# A helical minibinder for a Bacillaceae AHH domain-containing protein

The starting design was a 71-residue minibinder that laid two helices against its target, an AHH domain-containing protein from Bacillaceae.

Starting design: DEDELDALWDRLGDEMSNAIEAIFNTAQDEFSRLVKKGKMTKEEAEDLLEDMNDVGIAMMEAYNDLVDANQ

Target: MKKKLFQVHHFATNKSEKYTNQFQKISKKYDLDLDAGWNKKRMRHQGRHPNAYHEFMLRNMKKIDKQAKGDRQQFLRSYRSLRKHV

Binder helix 1 ran from target Arg72 and Gln73, past the Gly37 loop and the strand bearing Arg42, to the target's N-terminal segment, Lys2 to Phe6. Helix 2 lay alongside, meeting target Phe6, Lys41, Arg42, Arg44 and Lys84. All structures and outcomes described here were computed, and none rests on a binding measurement.

In each round, a script made substitutions in the current lead, the best binder up to that point.

## Round 1: Ile20→Met and Ile57→Val

Binder Ile20, in helix 1, rested against target Phe6, and Ile57, in helix 2, against target Arg44. Predicted affinity with Met20 and Val57 was severely compromised. No reliable binding mode emerged to show which substitution was responsible, and the starting design remained the lead.

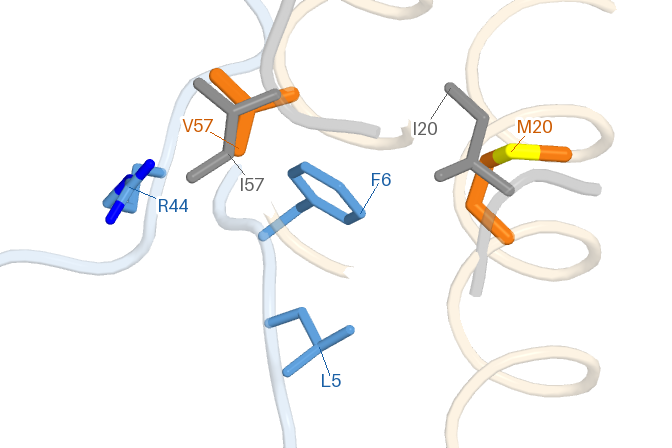
Ile20→Met and Ile57→Val near target Leu5, Phe6 and Arg44, with old side chains gray, new ones orange and target residues blue. These views use one predicted model apiece and draw its polar contacts as dashes; the text follows the consensus of the predictions, so the two can differ.

## Round 2: Glu21→Leu and Asp68→Gln

Binder Glu21 formed a salt bridge with target Lys4 and hydrogen-bonded to the backbone of target Leu5 and Phe6, while Asp68 touched target Lys84. Under these substitutions, predicted affinity fell sharply, and the binder could not be placed with confidence. Leucine's side chain cannot form hydrogen bonds, a plausible cost, though the change at position 68 may have contributed.

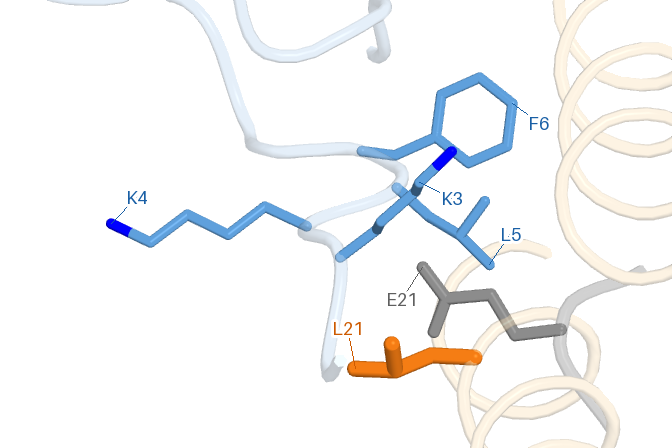
Glu21→Leu beside target Lys3, Lys4, Leu5 and Phe6.

## Round 3: Glu21→Gln and Asn64→Glu

Binder Glu21, lying along target Lys4 to Phe6, became an amide. Asn64, which touched target Lys41 and bonded to the Arg42 backbone, became an acid. The result was predicted to bind more tightly and became the current lead.

Gln21 gave up the salt bridge but hydrogen-bonded to the backbone of target Lys3 and Leu5, while binder Asn25 lost its bond to Lys3. Glu64 kept the old contacts and also leaned on target Arg42. An amide can both donate and accept backbone hydrogen bonds, and an acid suits a basic strand, so either substitution could have helped.

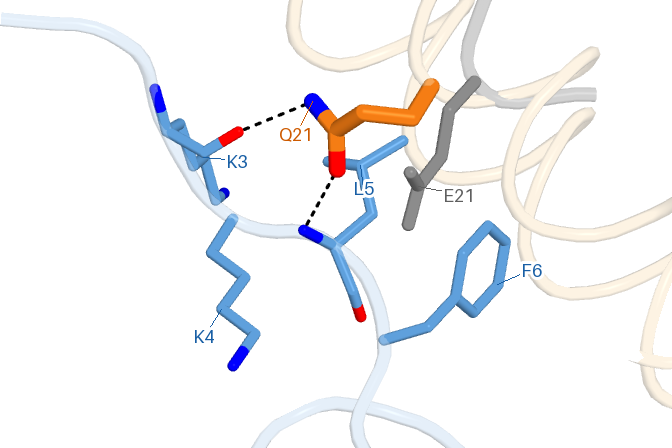
Glu21→Gln beside target Lys3, Lys4, Leu5 and Phe6.

## Round 4: Glu2→Ala and Asp10→Tyr

In helix 1 of the current lead, Glu2 bonded to target Gln73 and Arg80, and Asp10 formed salt bridges with target Lys40 and Arg42. Modelled affinity for this pair was badly compromised. Ala2 scarcely reached its partners, and Tyr10 lay against target Gly37, Lys40 and Lys41 without the bridges. Binder Asp6 also let go of the target's Gly37 loop, and new salt bridges elsewhere apparently did not compensate.

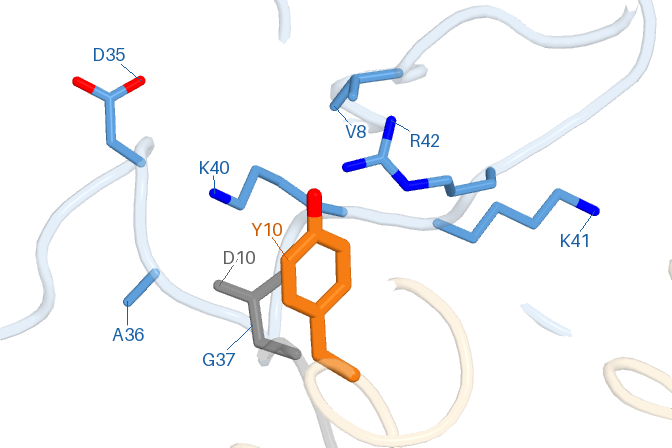
Asp10→Tyr among target Gly37, Lys40, Lys41 and Arg42.

## Round 5: Glu2→Trp and Glu64→Trp

Tryptophan replaced both Glu2, the partner of target Gln73 and Arg80, and Glu64, which sat against target Lys41 and Arg42. Computed affinity dropped steeply. No dependable complex was found, but bulky neutral rings may be poor replacements for acids on so basic a surface.

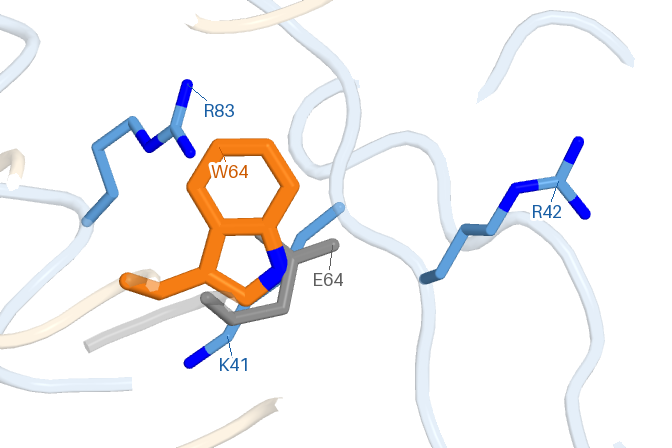
Glu64→Trp near target Lys41, Arg42 and Arg83.

## Round 6: Gln28→Ile, Asp29→Thr and Asn53→His

Binder Asp29 paired with target Lys2, whereas Gln28 and Asn53 only grazed the target's N-terminal segment. The variant was predicted to be a far looser binder than the current lead. Its placement was uncertain, leaving the loss of the Asp29 charge as only one possible cause.

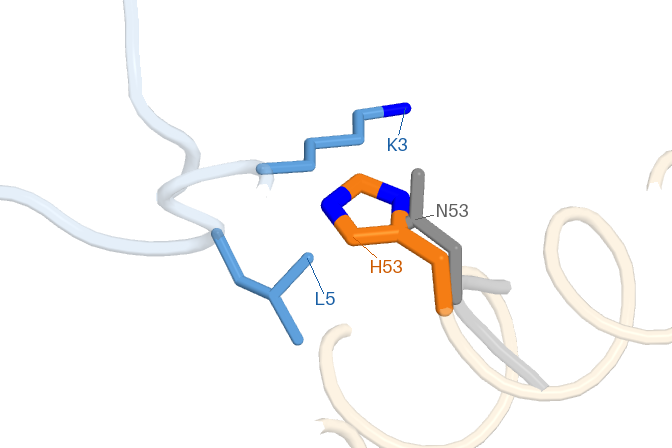
Asn53→His near target Lys3 and Leu5, with the variant overlaid on the earlier design's pose.

## Round 7: Asp6→Leu and Met60→Leu

Binder Asp6 hydrogen-bonded to the backbone of target Gly37 and Trp38, and Met60 lay against target Phe6 and Arg42. With leucine at both positions, predicted affinity was heavily compromised. Leu60 kept the same neighbours, but Leu6 made no lasting contact, which suggests that releasing the loop was the greater cost.

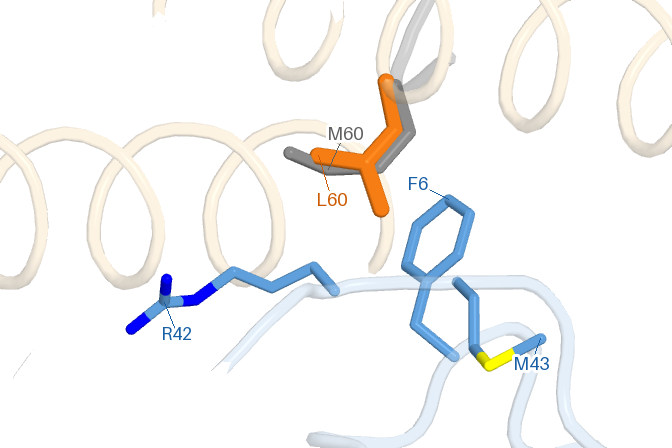
Met60→Leu beside target Phe6, Arg42 and Met43.

## Round 8: Asp10→Leu, Ser17→Tyr and Gln71→Trp

Binder Asp10 bridged target Lys40 and Arg42, Ser17 touched target Phe6, and the terminal Gln71 met target Arg80. Under these substitutions, expected affinity went far down, and no clear binding mode remained. Lost charge pairing or crowding near Phe6 might be responsible.

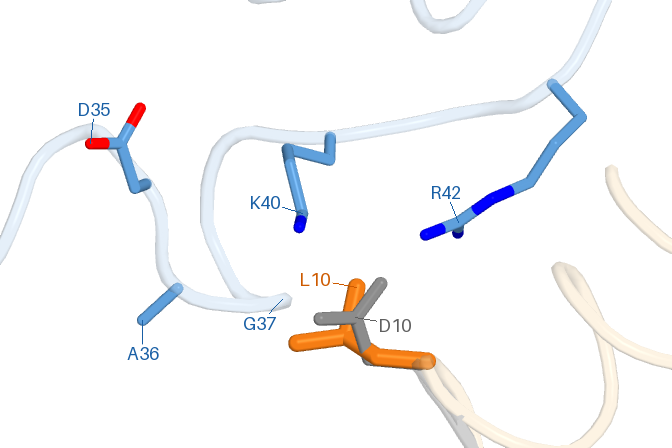
Asp10→Leu near target Gly37, Lys40 and Arg42, with the variant overlaid on the earlier design's pose.

## Round 9: Ile20→Gln and Glu64→Lys

Binder Ile20 gave target Phe6 a nonpolar neighbour, and Glu64 adjoined target Lys41 and Arg42. The resulting binder was modelled as much looser than the current lead. It had no trustworthy placement, although a polar group beside the ring and a positive charge among basic residues are both plausible liabilities.

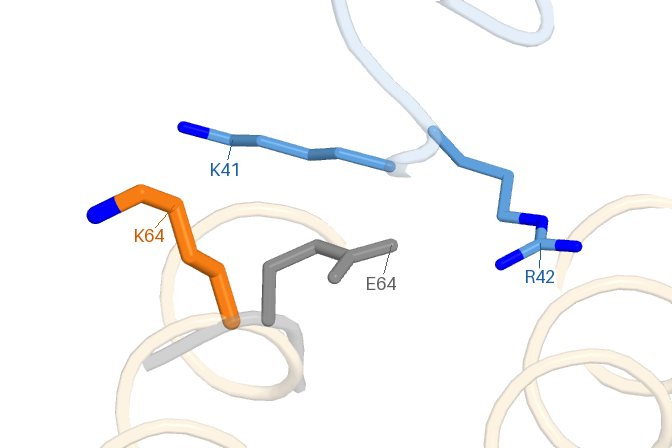
Glu64→Lys near target Lys41 and Arg42, with the variant overlaid on the earlier design's pose.

## Round 10: Glu2→Val, Ile20→Ala and Phe24→His

Along helix 1, Glu2 engaged target Gln73 and Arg80, Ile20 met target Phe6, and Phe24 covered target Lys3 and Leu5. Predicted affinity for the trio was severely compromised. Reduced nonpolar contact may have mattered, but the complex was too uncertain to tell.

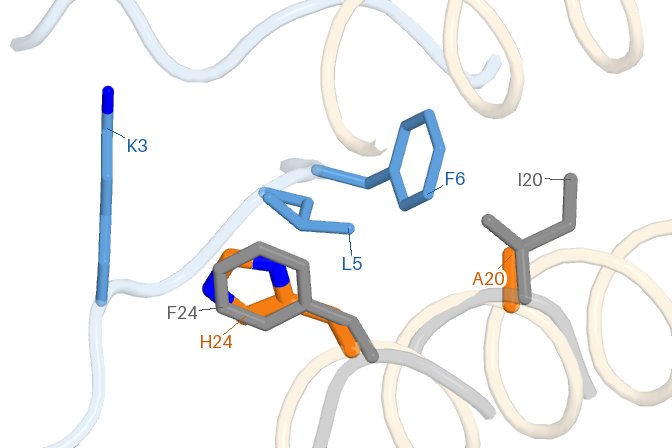
Phe24→His and Ile20→Ala near target Lys3, Leu5 and Phe6.

## Round 11: Phe24→Val and Asp29→Glu

Binder Phe24 rested on target Lys3 and Leu5, and Asp29 paired with target Lys2. Under these substitutions, predicted affinity held about steady, and the lead was unchanged. Val24 still touched Leu5 and Glu29 kept the salt bridge, which apparently sufficed even though binder Ile57 lost contact with target Phe6.

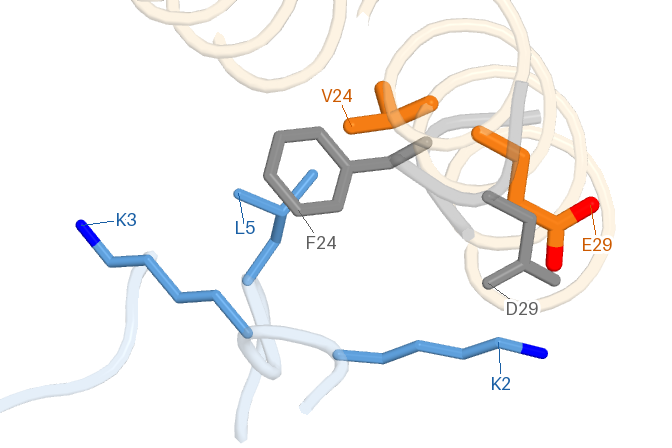
Phe24→Val and Asp29→Glu beside target Lys2, Lys3 and Leu5.

## Round 12: Glu2→Gln and Gln21→His

Binder Glu2 bonded to target Gln73 and Arg80, and Gln21 to the backbone of target Lys3 and Leu5. This variant was predicted to bind far more loosely than the current lead. His21 lay along target Lys4 to Phe6 but kept only the Leu5 bond, and Gln2 merely brushed Gln73. As in round 4, binder Asp6 left its target loop, hinting that Glu2 helps seat this end of the helix.

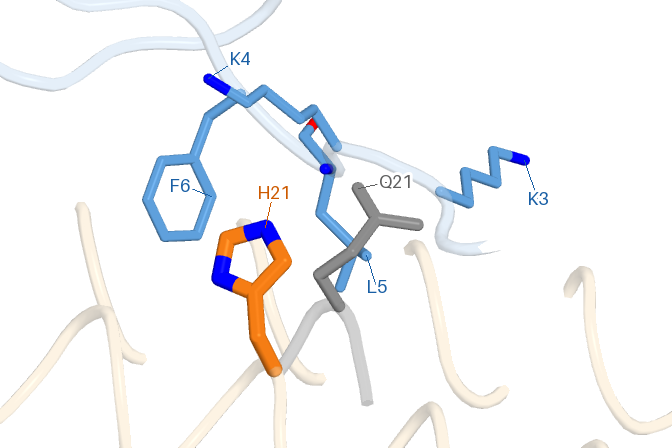
Gln21→His beside target Lys3, Lys4, Leu5 and Phe6.

## Round 13: Asn53→Glu and Ile57→Tyr

In helix 2, Asn53 hardly reached target Lys3 and Leu5, while Ile57 touched target Phe6 and Arg44. Predicted affinity improved, and both substitutions were carried forward.

Glu53 settled against Lys3 and Leu5 and formed a salt bridge with Lys3, which binder Phe24 no longer touched. Tyr57 spanned target Leu5, Phe6 and Arg44. The longer side chains probably closed a gap to the target, though their contributions were not separated.

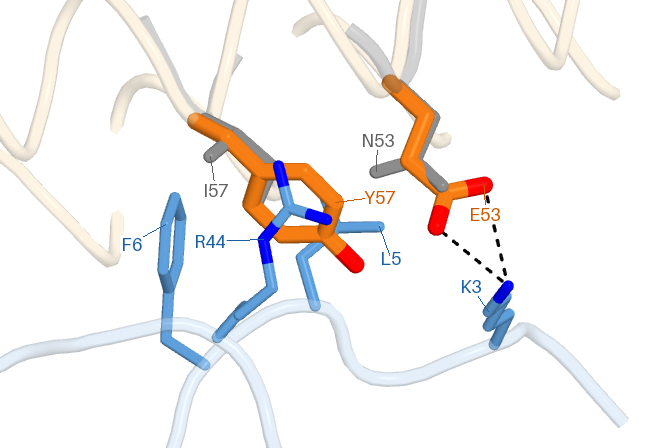
Ile57→Tyr and Asn53→Glu beside target Lys3, Leu5, Phe6 and Arg44.

## Round 14: Asp3→Asn, Glu53→Asp and Tyr57→Phe

Binder Asp3 paired with target Arg72, while Glu53 and Tyr57 together covered target Lys3, Leu5, Phe6 and Arg44. Under these substitutions, computed affinity fell sharply. Asn3 lost its salt bridge, Asp53 bridged Lys3 and Arg44 but left Leu5, and Phe57 touched only Arg44. New contacts elsewhere seemingly could not offset these losses, conservative though each exchange was.

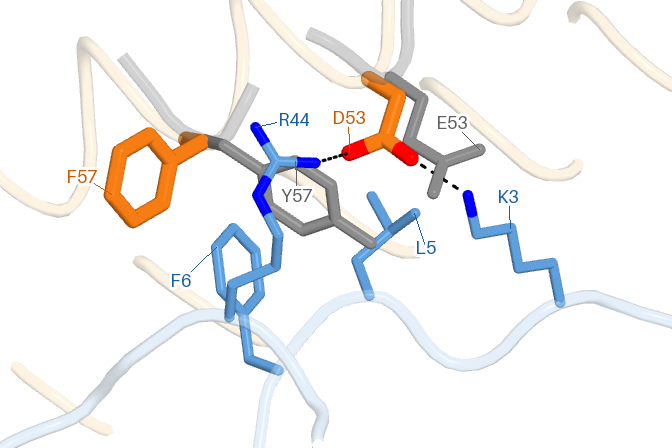
Glu53→Asp and Tyr57→Phe beside target Lys3, Leu5, Phe6 and Arg44.

## Round 15: Asp14→Trp and Met60→Gln

Binder Asp14 formed a salt bridge with target Arg42, and Met60 touched target Phe6 and Arg42. The result was a far looser predicted binder than the current lead. Trp14 lay against target Val8 and Arg42, and Gln60 kept methionine's neighbours, but binder Asp6 lost the target's Gly37 loop. That loss and the missing bridge probably outweighed a new hydrogen bond from binder Tyr57 to the target Leu5 backbone.

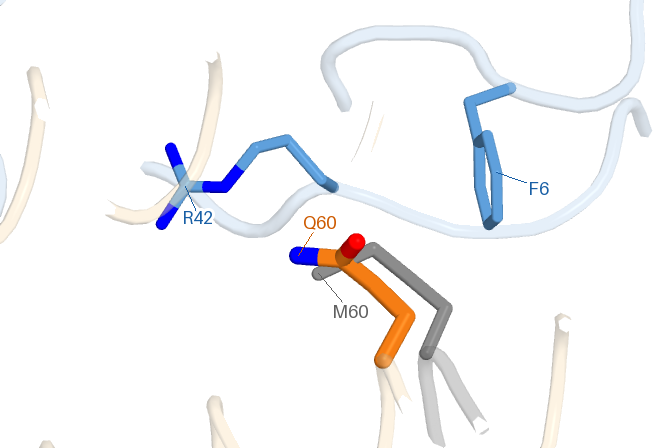
Met60→Gln beside target Phe6 and Arg42.

## Round 16: Ser17→Ala, Asn25→Asp and Met59→Lys

Binder Ser17 touched target Phe6 and Asn25 touched target Lys2, while Met59 in helix 2 had no consistent partner. Modelled affinity improved, and this variant became the current lead.

Ala17 contacted both target Phe6 and Arg42, Asp25 stayed against Lys2, and Lys59 remained unengaged. The backbone of binder Asp10 lost its hydrogen bond to Arg42. Alanine favors helices and suits a snug nonpolar site, and aspartate complements nearby lysines, but the contacts did not single out a cause.

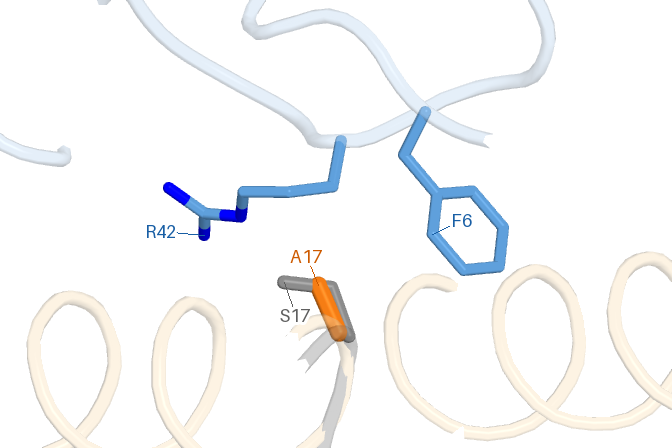
Ser17→Ala beside target Phe6 and Arg42.

## Round 17: Phe24→Tyr and Met52→Ile

Binder Phe24 now touched only target Leu5, and Met52 in helix 2 made no persistent contact. Predicted affinity held roughly steady, and neither substitution was kept. Tyr24 still met Leu5 and Ile52 found no partner, so the added hydroxyl appeared to offer little.

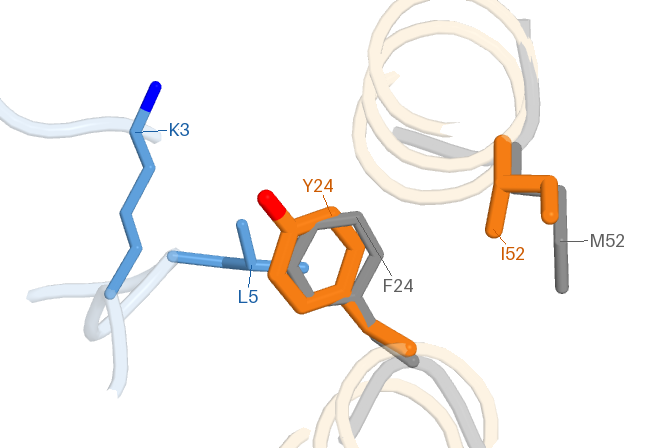
Phe24→Tyr and Met52→Ile, shown with target Lys3 and Leu5.

## Round 18: Phe24→Tyr and Asp51→Arg

Binder Phe24, against target Leu5, was again replaced, now together with Asp51, a helix 2 residue without a regular partner. The variant was predicted to bind about as tightly as the current lead, which was retained. Tyr24 preserved the Leu5 contact, and Arg51 did not engage the target, which probably explains why the charge reversal was tolerated.

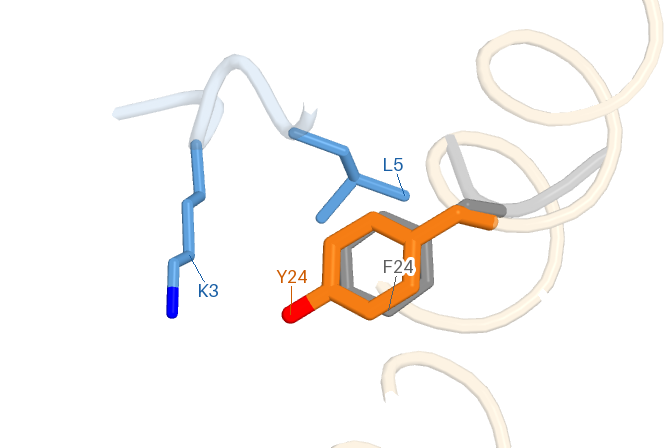
Phe24→Tyr beside target Lys3 and Leu5.

## The final design and what the target favors

The best design came from round 16 and was predicted to bind far better than the start, with a confidently modelled interface. It carried Ser17→Ala, Glu21→Gln, Asn25→Asp, Asn53→Glu, Ile57→Tyr, Met59→Lys and Asn64→Glu.

Final design: DEDELDALWDRLGDEMANAIQAIFDTAQDEFSRLVKKGKMTKEEAEDLLEDMEDVGYAKMEAYEDLVDANQ

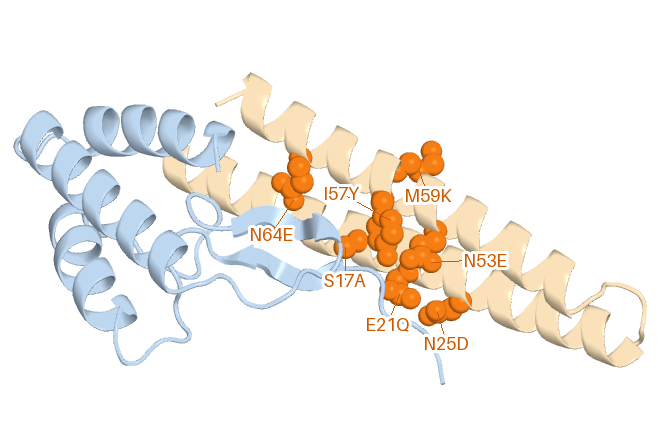
The final complex, with the target pale blue, the binder pale orange and side chains that differ from the start as orange spheres.

Because substitutions came in groups, preferences at single positions are inferences. The predictions favor acids facing the target's basic residues: binder Glu2 with target Arg80, Asp3 with Arg72, Asp10 with Lys40 and Arg42, Asp14 and Glu64 with Arg42, Asp25 and Asp29 with Lys2, and Glu53 with Lys3. They also favor side chains that hydrogen-bond to the target backbone, notably binder Asp6 at target Gly37 and Trp38, and binder Gln21 at target Lys3 and Leu5.

Around target Leu5 and Phe6, the favored binder surface is largely nonpolar, with a small Ala17, aliphatic Ile20 and Met60, and a broad Tyr57. Binder position 24 tolerated valine or tyrosine, position 29 took either acid, and positions 51, 52 and 59 accepted change outside the interface. The predictions argue against neutralizing the acids early in helix 1, replacing interface acids with bulky aromatics or lysine, and putting polar residues at positions 20 and 60.